The target is a MEKHLA domain-containing protein, and the sequence used here may be just one domain of it. Its binding site brings together a stretch rich in arginine, a nonpolar patch formed by loops and a helix, and a few acidic residues.

Target sequence: MSSLALIQLLLSSYRQLLGHDLVPATVDLIDAAAWLQHEAPFCVLAHDASTDPRFIFANDSAHRCFDYPDGQLLGLPSRLSAATPDQQEREQLLNAVREHGYACGYRGLRIAKTGRRFWIEDVTVWNLIDEMGVRHGQAATYRRWRDAPDSAATSVATLSQSQDSPQ

Starting minibinder, 71 residues: MKLEAERDRESNVYHIRVRFDDGRVNNFEYDLDGRLLRFDPGKNSFSDFSIEELREAYRKAKEKVEEILAQ

Here is the predicted structure of the unmutated complex.
């Protein structure tokens, strides 16, 4: 799937599921895609539908938020950027998205490339669904973030170690 | 377009609101180092704005916070 086709899928899936557009109206998809990638001050990421999902889209704001040089988020396993404090809360989010195709108002603890822990807040998560109803992955957008207190970040890392070794 | 700025001493952020002539708003938060922490369209969605309107609001908010920090 080309980059433009992926952005078109991001936008169309969002509109279909959320009932309004993610980006401003424009006469040109190319201009809207460039704005979303390079200028939008809010963050957008997406991962594929594989069994170990990997990032297939991240705009420039998301790269800066996660301390990655431009382009370097792409291809990384999405699980490496999450520090989930409670597996039950993550499961509730995943179940809501499975049931409705989206969830709003989520808050999550994330880990930047540098090891910096931060909260993303007021997160919208939605499935990437094509015209045939096929799911290609999942996207998230958020408009607020802030650094996490050290003690909370330490506890989150401890709680998540029972899931795997590769964190 | 009008700007309102406020320092929230509890959270140590600057709140900047850009108000359009028709009453739509864009809300920004910046930390004390001038890093953007929040950008939201209030009760609207981003689809209620043109790209040019969002560029201008972002530019004005950034100019305002830089002005505050230069004092």
């Amino acid at each position: 799937m080309s980059s433009l086709a992926l952005i078109q899928l991001l936008l169309s899936s969002y509109r279909q599921l959320l009932g309004h557009d993610l980006v401003p109206a424009t006469v040109d998809l190319i201009d809207a895609a460039a704005w979303l990638q390079h200028e939008a001050p809010f963050c957008v990421l997406a991962h594929d539908a594989s069994t170990d999902p990997r990032f297939i889209f991240a705009n420039d704001s998301a790269h800066r938020c996660f301390d990655y040089p431009d382009g370097q988020l792409l291809g990384l396993p999405s699980r490496l950027s999450a520090a989930t404090p409670d597996q039950q809360e993550r499961e509730q989010l995943l179940n809501a998205v499975r049931e409705h195709g989206y969830a709003c108002g989520y808050r999550g603890l994330r880990i930047a490339k540098t090891g910096r822990r931060f909260w993303i807040e007021d997160v919208t998560v939605w499935n990437l669904i094509d015209e045939m109803g096929v799911r290609h992955g999942q996207a998230a957008t958020y408009r607020r973030w802030r650094d996490a207190p050290d003690s909370a970040a330490t506890s989150v890392a401890t709680l998540s170690q029972s899931q795997d070794s590769p964190q | 377009m009008k700007l309102e700025a406020e320092r929230d001493r509890e959270s140590n952020v600057y709140h900047i609101r850009v108000r359009f002539d028709d009453g739509r708003v864009n809300n920004f938060e910046y930390d004390l180092d001038g890093r953007l922490l929040r950008f939201d369209p209030g009760k609207n969605s981003f689809s209620d704005f043109s790209i040019e309107e969002l560029r201008e609001a972002y530019r004005k908010a950034k100019e305002k916070v830089e002005e505050i920090l230069a004092q």

All structures and binding changes below came from computer prediction, and none was measured in the lab.

In the starting model, the binder's fourth strand paired with the target, L37 and F39 making backbone hydrogen bonds to target W145 and R143. On the binder's helix, I51 and L54 rested against target P24 and W35, R55 formed a salt bridge with target E39, and Y58 met target P41. Each variant was built on the best design so far, the parent sequence, and compared with it. Only improvements were carried forward.

The first variant, F49→I, changed a binder loop residue that only grazed target P24 and A25. For binding to the target, it was predicted to be very harmful. The binder could no longer be placed with confidence. Such light contacts do not explain the loss, though the ring may have supported the binder's own loop.

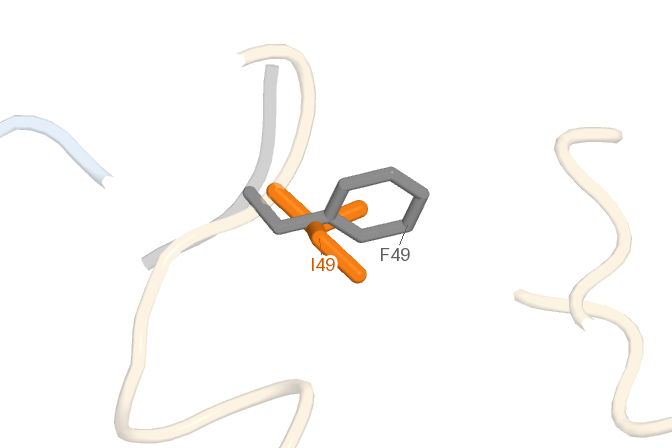
F49→I on the parent's pose, with the old side chain gray, the new one orange, and no target residue (blue elsewhere) near enough to draw. Throughout, dashed lines are the polar contacts of just the one model drawn; the discussion ignores those that don't recur across predictions.

Next came two binder loop mutations, R35→G and F46→S. R35 had no steady partner, while F46 lay against target F42 and R143. Our model estimated that the pair sharply diminished binding, and it found no reliable complex. Losing a large nonpolar side chain is a plausible cause, but the glycine could also have loosened its loop.

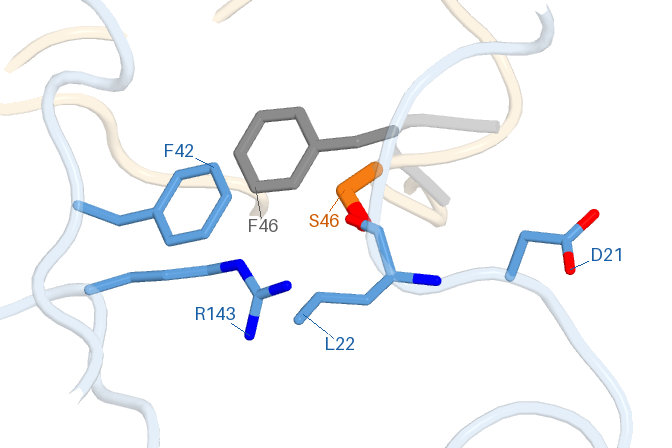
F46→S on the parent's pose, with target D21, L22, F42 and R143.

E29→F replaced a glutamate on the binder's third strand that made no lasting contact with the target. In this variant, predicted recognition was poorer. The binding geometry became uncertain, leaving no contacts to explain why.

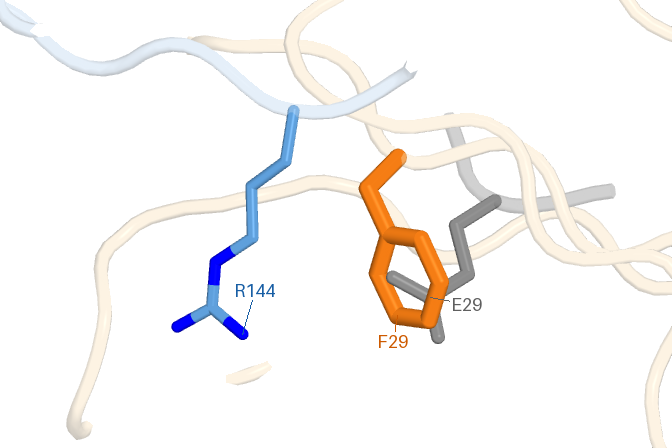
E29→F beside target R144.

D40→R reversed a charge on the binder's fourth strand, where the aspartate brushed target R143. The mutation was very harmful to computed binding, and no dependable pose emerged. An added positive charge near the target's arginines may have been repelled.

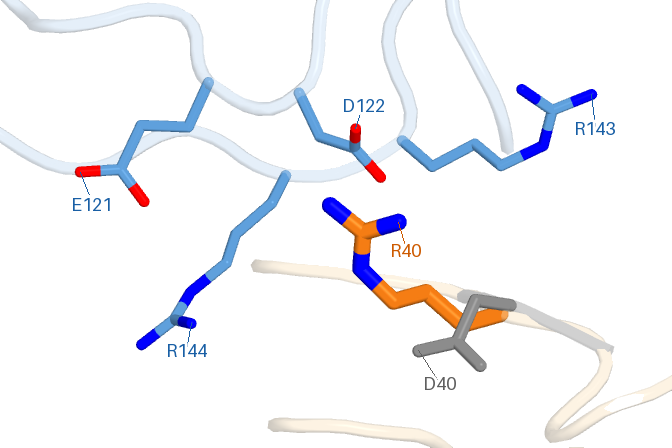
D40→R on the parent's pose, with target E121, D122, R143 and R144.

E29→I gave the binder's unpartnered glutamate position a branched, nonpolar side chain. Our model estimated that this greatly diminished binding. Isoleucine generally suits strands, and without a trustworthy complex the cause remained unclear.

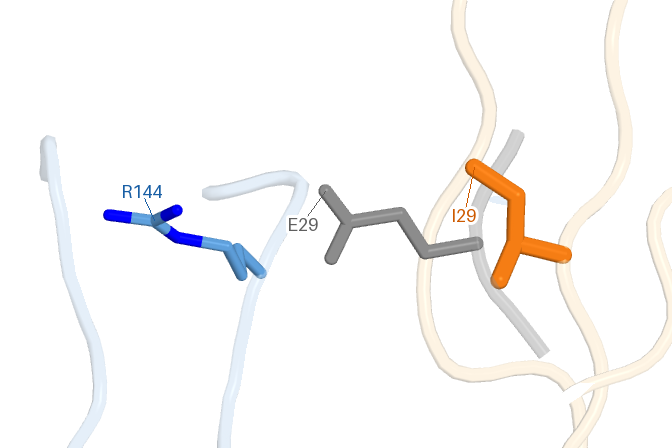
E29→I beside target R144.

I51→Y enlarged the binder helix residue that sat on target P24 and W35. Predicted recognition was intact, though no better, so the parent sequence stayed. Tyrosine kept both contacts, reached target T26 and A32, and hydrogen-bonded to the backbone of P24. There seemed to be room for a ring here, but touching more residues brought no clear benefit.

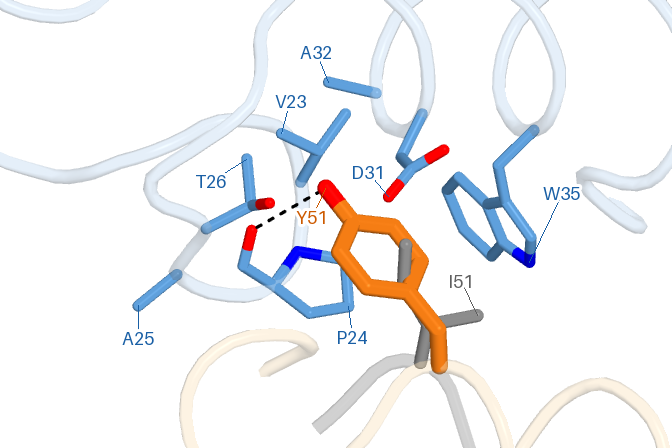
I51→Y among target P24, T26, A32 and W35.

F49→E put a negative charge in place of the binder loop ring that skimmed target P24 and A25. For modelled binding, it was very harmful, and the complex became uncertain. Isoleucine had fared similarly, suggesting that the ring itself mattered, beyond simply being nonpolar.

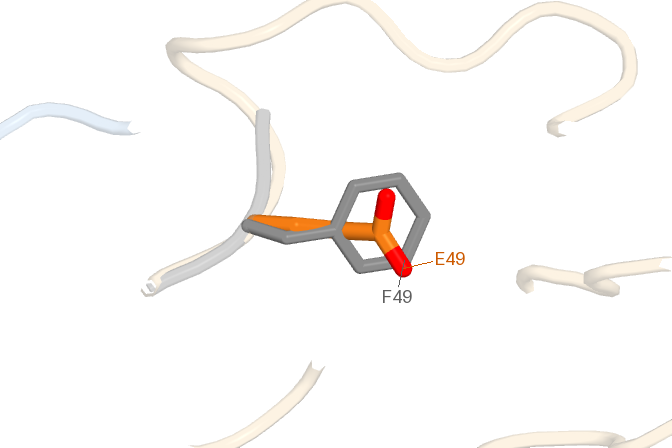
F49→E on the parent's pose, with no target residue close enough to draw.

L36→I reshaped a binder loop residue that leaned on target P41. Our model estimated that binding hardly changed, and the mutation was not kept. Isoleucine gave up that packing while its backbone bonded to target W145, perhaps an even trade.

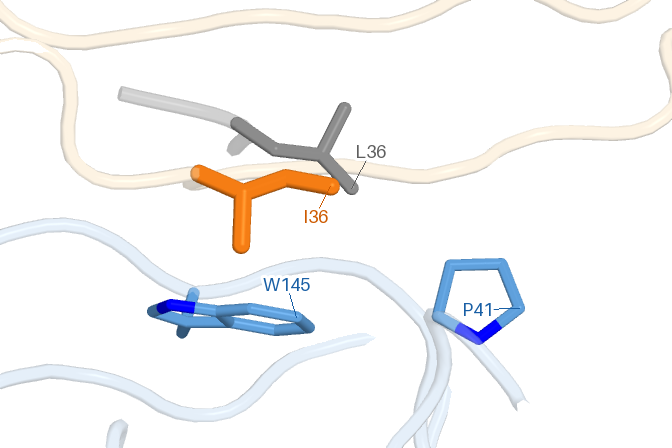
L36→I with target P41 and W145.

P41→F changed the binder's own P41, a loop residue just past the fourth strand that touched target R143. Predicted recognition was far better, and this variant became the parent sequence. Phenylalanine still lay against R143, while binder F46 gained contact with target P24 and binder I51 with target A32. An aromatic ring can stack favorably on arginine, and removing the rigid proline may also have let the loop settle closer.

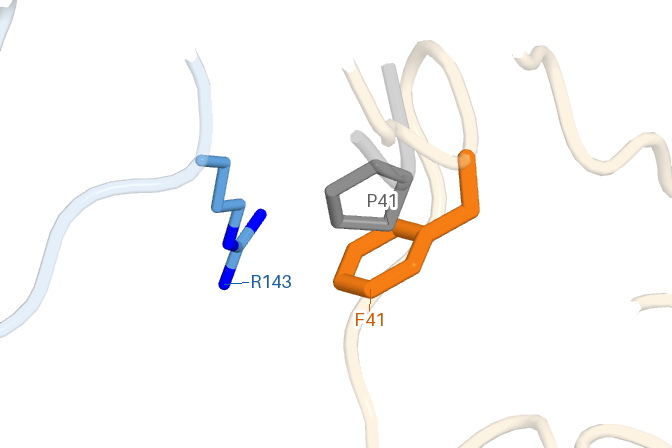
Binder P41→F beside target R143.

F46→E replaced the binder loop ring that now nestled among target L22, V23, P24, F42 and R143. It was very harmful to predicted binding. Glutamate formed a salt bridge with R143 and still touched L22 and V23, but lost P24 and F42. A charge pair apparently could not make up for uncovering this nonpolar patch.

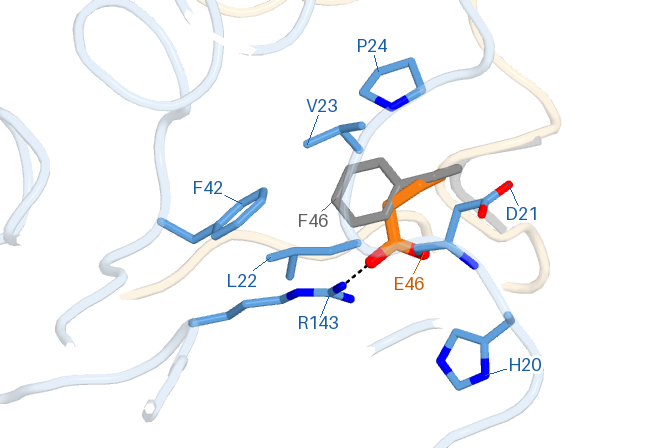
F46→E among target L22, V23, P24, F42 and R143.

R38→G removed a side chain from the binder's fourth strand that pressed against target R144, positive against positive. Our model estimated that it boosted binding, and it joined the parent sequence. Glycine only brushed target R143, R144 and W145, and binder I51 lost target A32, but binder E29 gained a salt bridge with R144. The likely benefit was relief from repulsion, which left R144 free for an acidic partner.

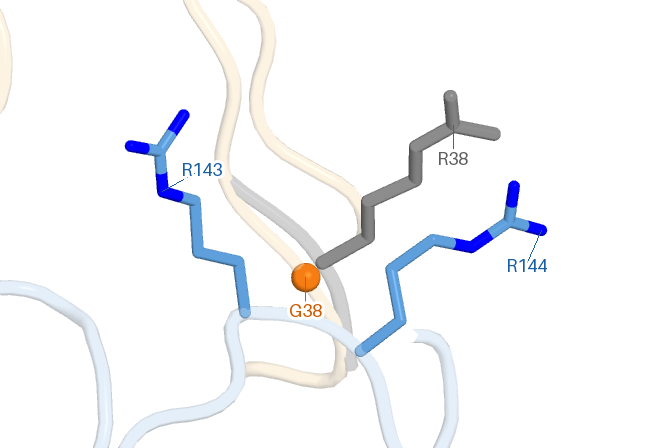
R38→G beside target R143 and R144.

R35→Y and F46→H were then combined. By now binder R35 paired with target D67, close to the like charge of target R116, while F46 still covered the nonpolar patch. Computed recognition was far poorer. Tyrosine traded the salt bridge for a hydrogen bond to the backbone of target R64. Histidine bonded to the backbone of target L22 but lost P24 and R143, and binder F28 came away from target P41. The new polar bonds seemed a poor exchange, though neither mutation could be blamed alone.

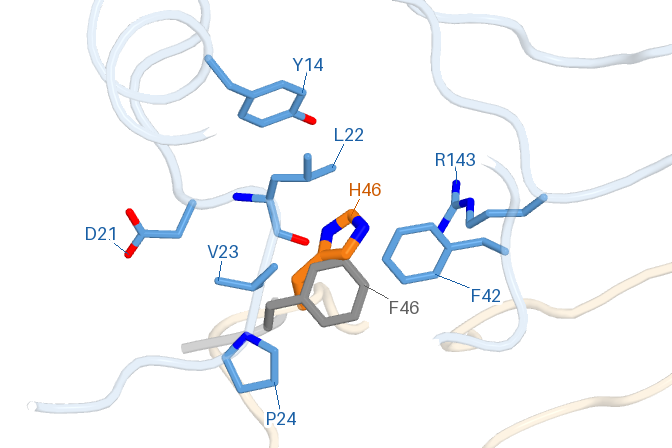
F46→H among target L22, V23, P24, F42 and R143.

E29→R with F46→Y reversed the binder charge that paired with target R144 and R146, and added a hydroxyl to the ring on the nonpolar patch. For binding to the target, the pair was predicted to be very harmful, with no reliable placement. Repulsion among arginines, a buried hydroxyl, or both could have been responsible.

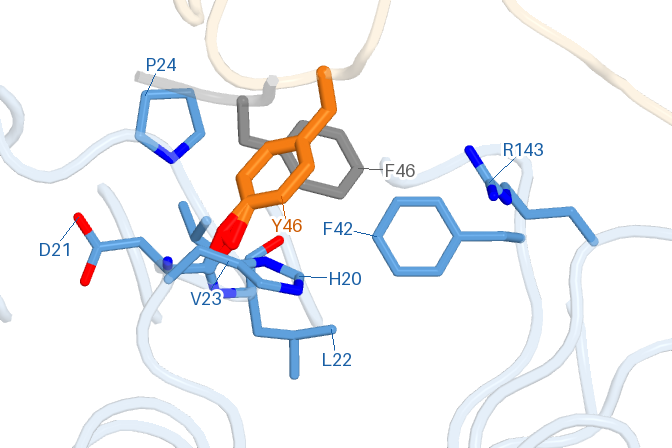
F46→Y with target L22, V23, P24, F42 and R143.

E29→I with F46→L put aliphatic side chains at those same binder positions, replacing the salt-bridging glutamate and the ring. Our model estimated that this boosted binding, and both mutations were carried forward. I29 rested against target R144, and L46 kept target L22, V23, P24 and F42 while giving up R143. Leucine may have fitted the patch more comfortably, but its effect was not isolated. E29→I alone had fared very badly in the starting design, so its effect appeared to depend on the surrounding sequence.

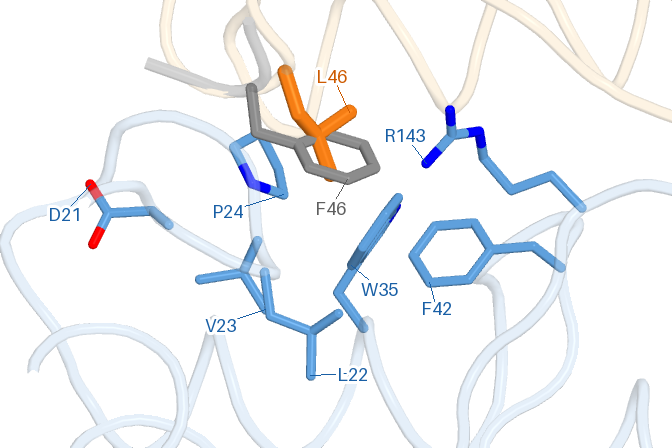
F46→L with target L22, V23, P24, F42 and R143.

F49→Y came with I51→V. Binder F49 shared a backbone hydrogen bond with target A25, and I51 touched target P24, D31 and W35. In this variant, predicted recognition was poorer. Tyrosine preserved the backbone bond, but valine no longer reached D31, and binder L46 lost P24. Thinner packing may explain the decline, although the tyrosine could also have contributed.

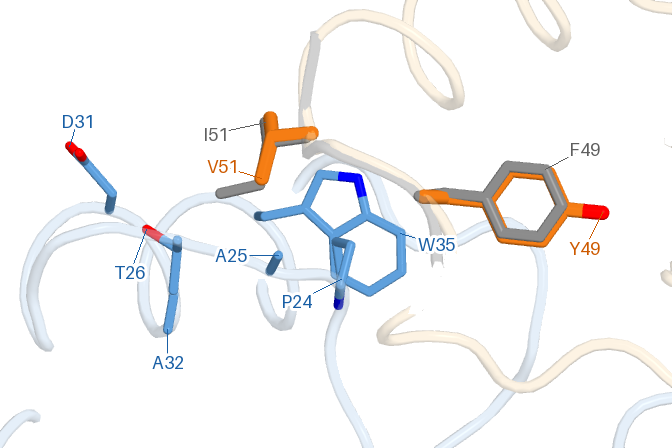
I51→V and F49→Y with target P24, A25, D31 and W35.

L46→F and S47→I altered neighbors in a binder loop. L46 covered the nonpolar patch, while S47 lightly touched target D21, V23, P24 and A25. The combination was very harmful to modelled binding and left no convincing complex. Since earlier parents had accommodated F46, the bulkier residue at 47 is a suspect, but it was never tested alone.

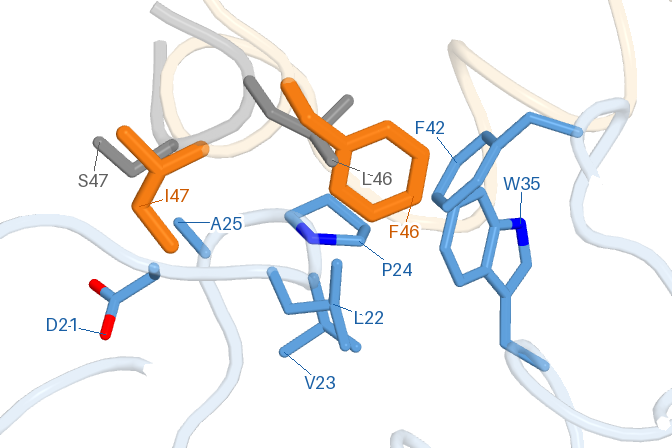
L46→F and S47→I on the parent's pose, with target D21, L22, V23, P24, A25 and F42.

R35→V and L46→R replaced the binder's partner for target D67 and its leucine on the nonpolar patch. Our model estimated that they greatly diminished binding, and it could not settle on a pose. A lost salt bridge and a charge among nonpolar residues are both plausible costs.

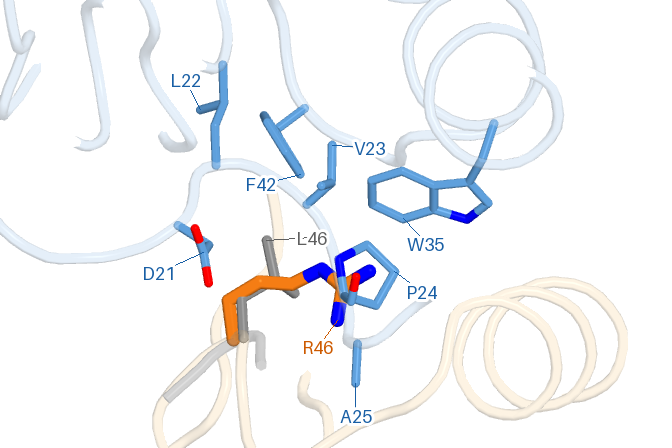
L46→R on the parent's pose, with target L22, V23, P24 and F42.

L37→V shortened a residue on the binder's fourth strand that met target W145 through both packing and a backbone hydrogen bond. Predicted recognition was intact but about the same, so leucine stayed. Valine kept both interactions and added a backbone bond to target R144. Pairing through the backbone probably made either side chain acceptable.

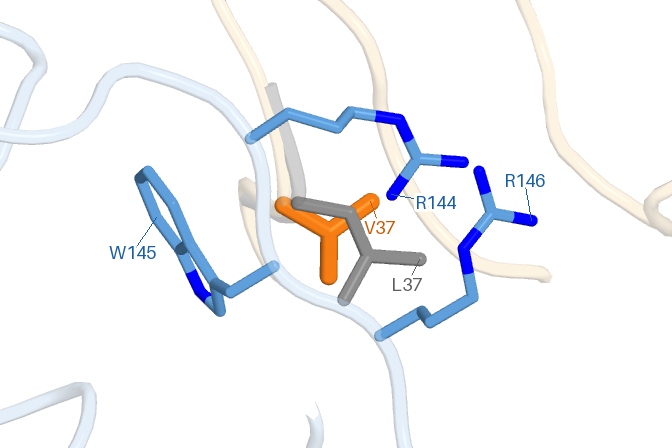
L37→V with target R144, W145 and R146.

The best design overall carried E29→I, R38→G, P41→F and F46→L. It was predicted to bind far better than the start, with a confidently modelled interface.

Final sequence: MKLEAERDRESNVYHIRVRFDDGRVNNFIYDLDGRLLGFDFGKNSLSDFSIEELREAYRKAKEKVEEILAQ

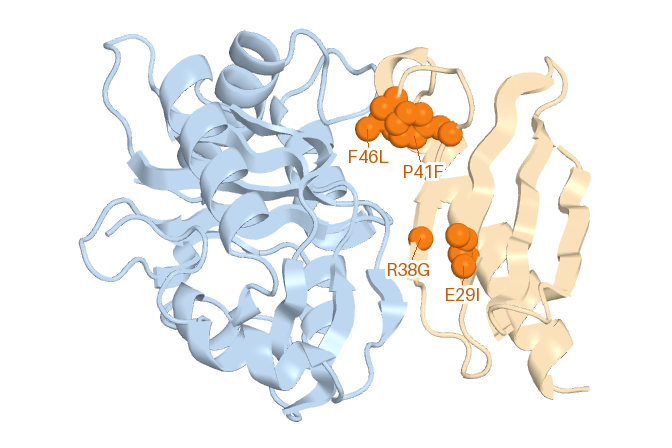
The final complex, with the target pale blue, the binder pale orange, and side chains that differ from the start as orange spheres.

For this target, the predictions favor a binder strand whose positions 37 and 39 pair with the backbone of target W145 and R143. Beside the target's arginines, they favor phenylalanine over proline at binder position 41 and glycine over arginine at 38. They also favor nonpolar cover, with binder L46 on target L22, V23, P24 and F42, binder I51 and L54 on target P24 and W35, and binder F28, L36, F39 and Y58 around target P41. Binder R35 and R55 supply salt bridges to target D67 and E39.

The predictions argue against arginine at binder positions 38 and 40, and against losing the ring at 49, however slight its contacts look. Every variant with a polar or charged residue at binder position 46 fared far worse, though only glutamate was tested alone. Isoleucine at binder position 29 is favored only in the company it had here, alongside G38, F41 and L46.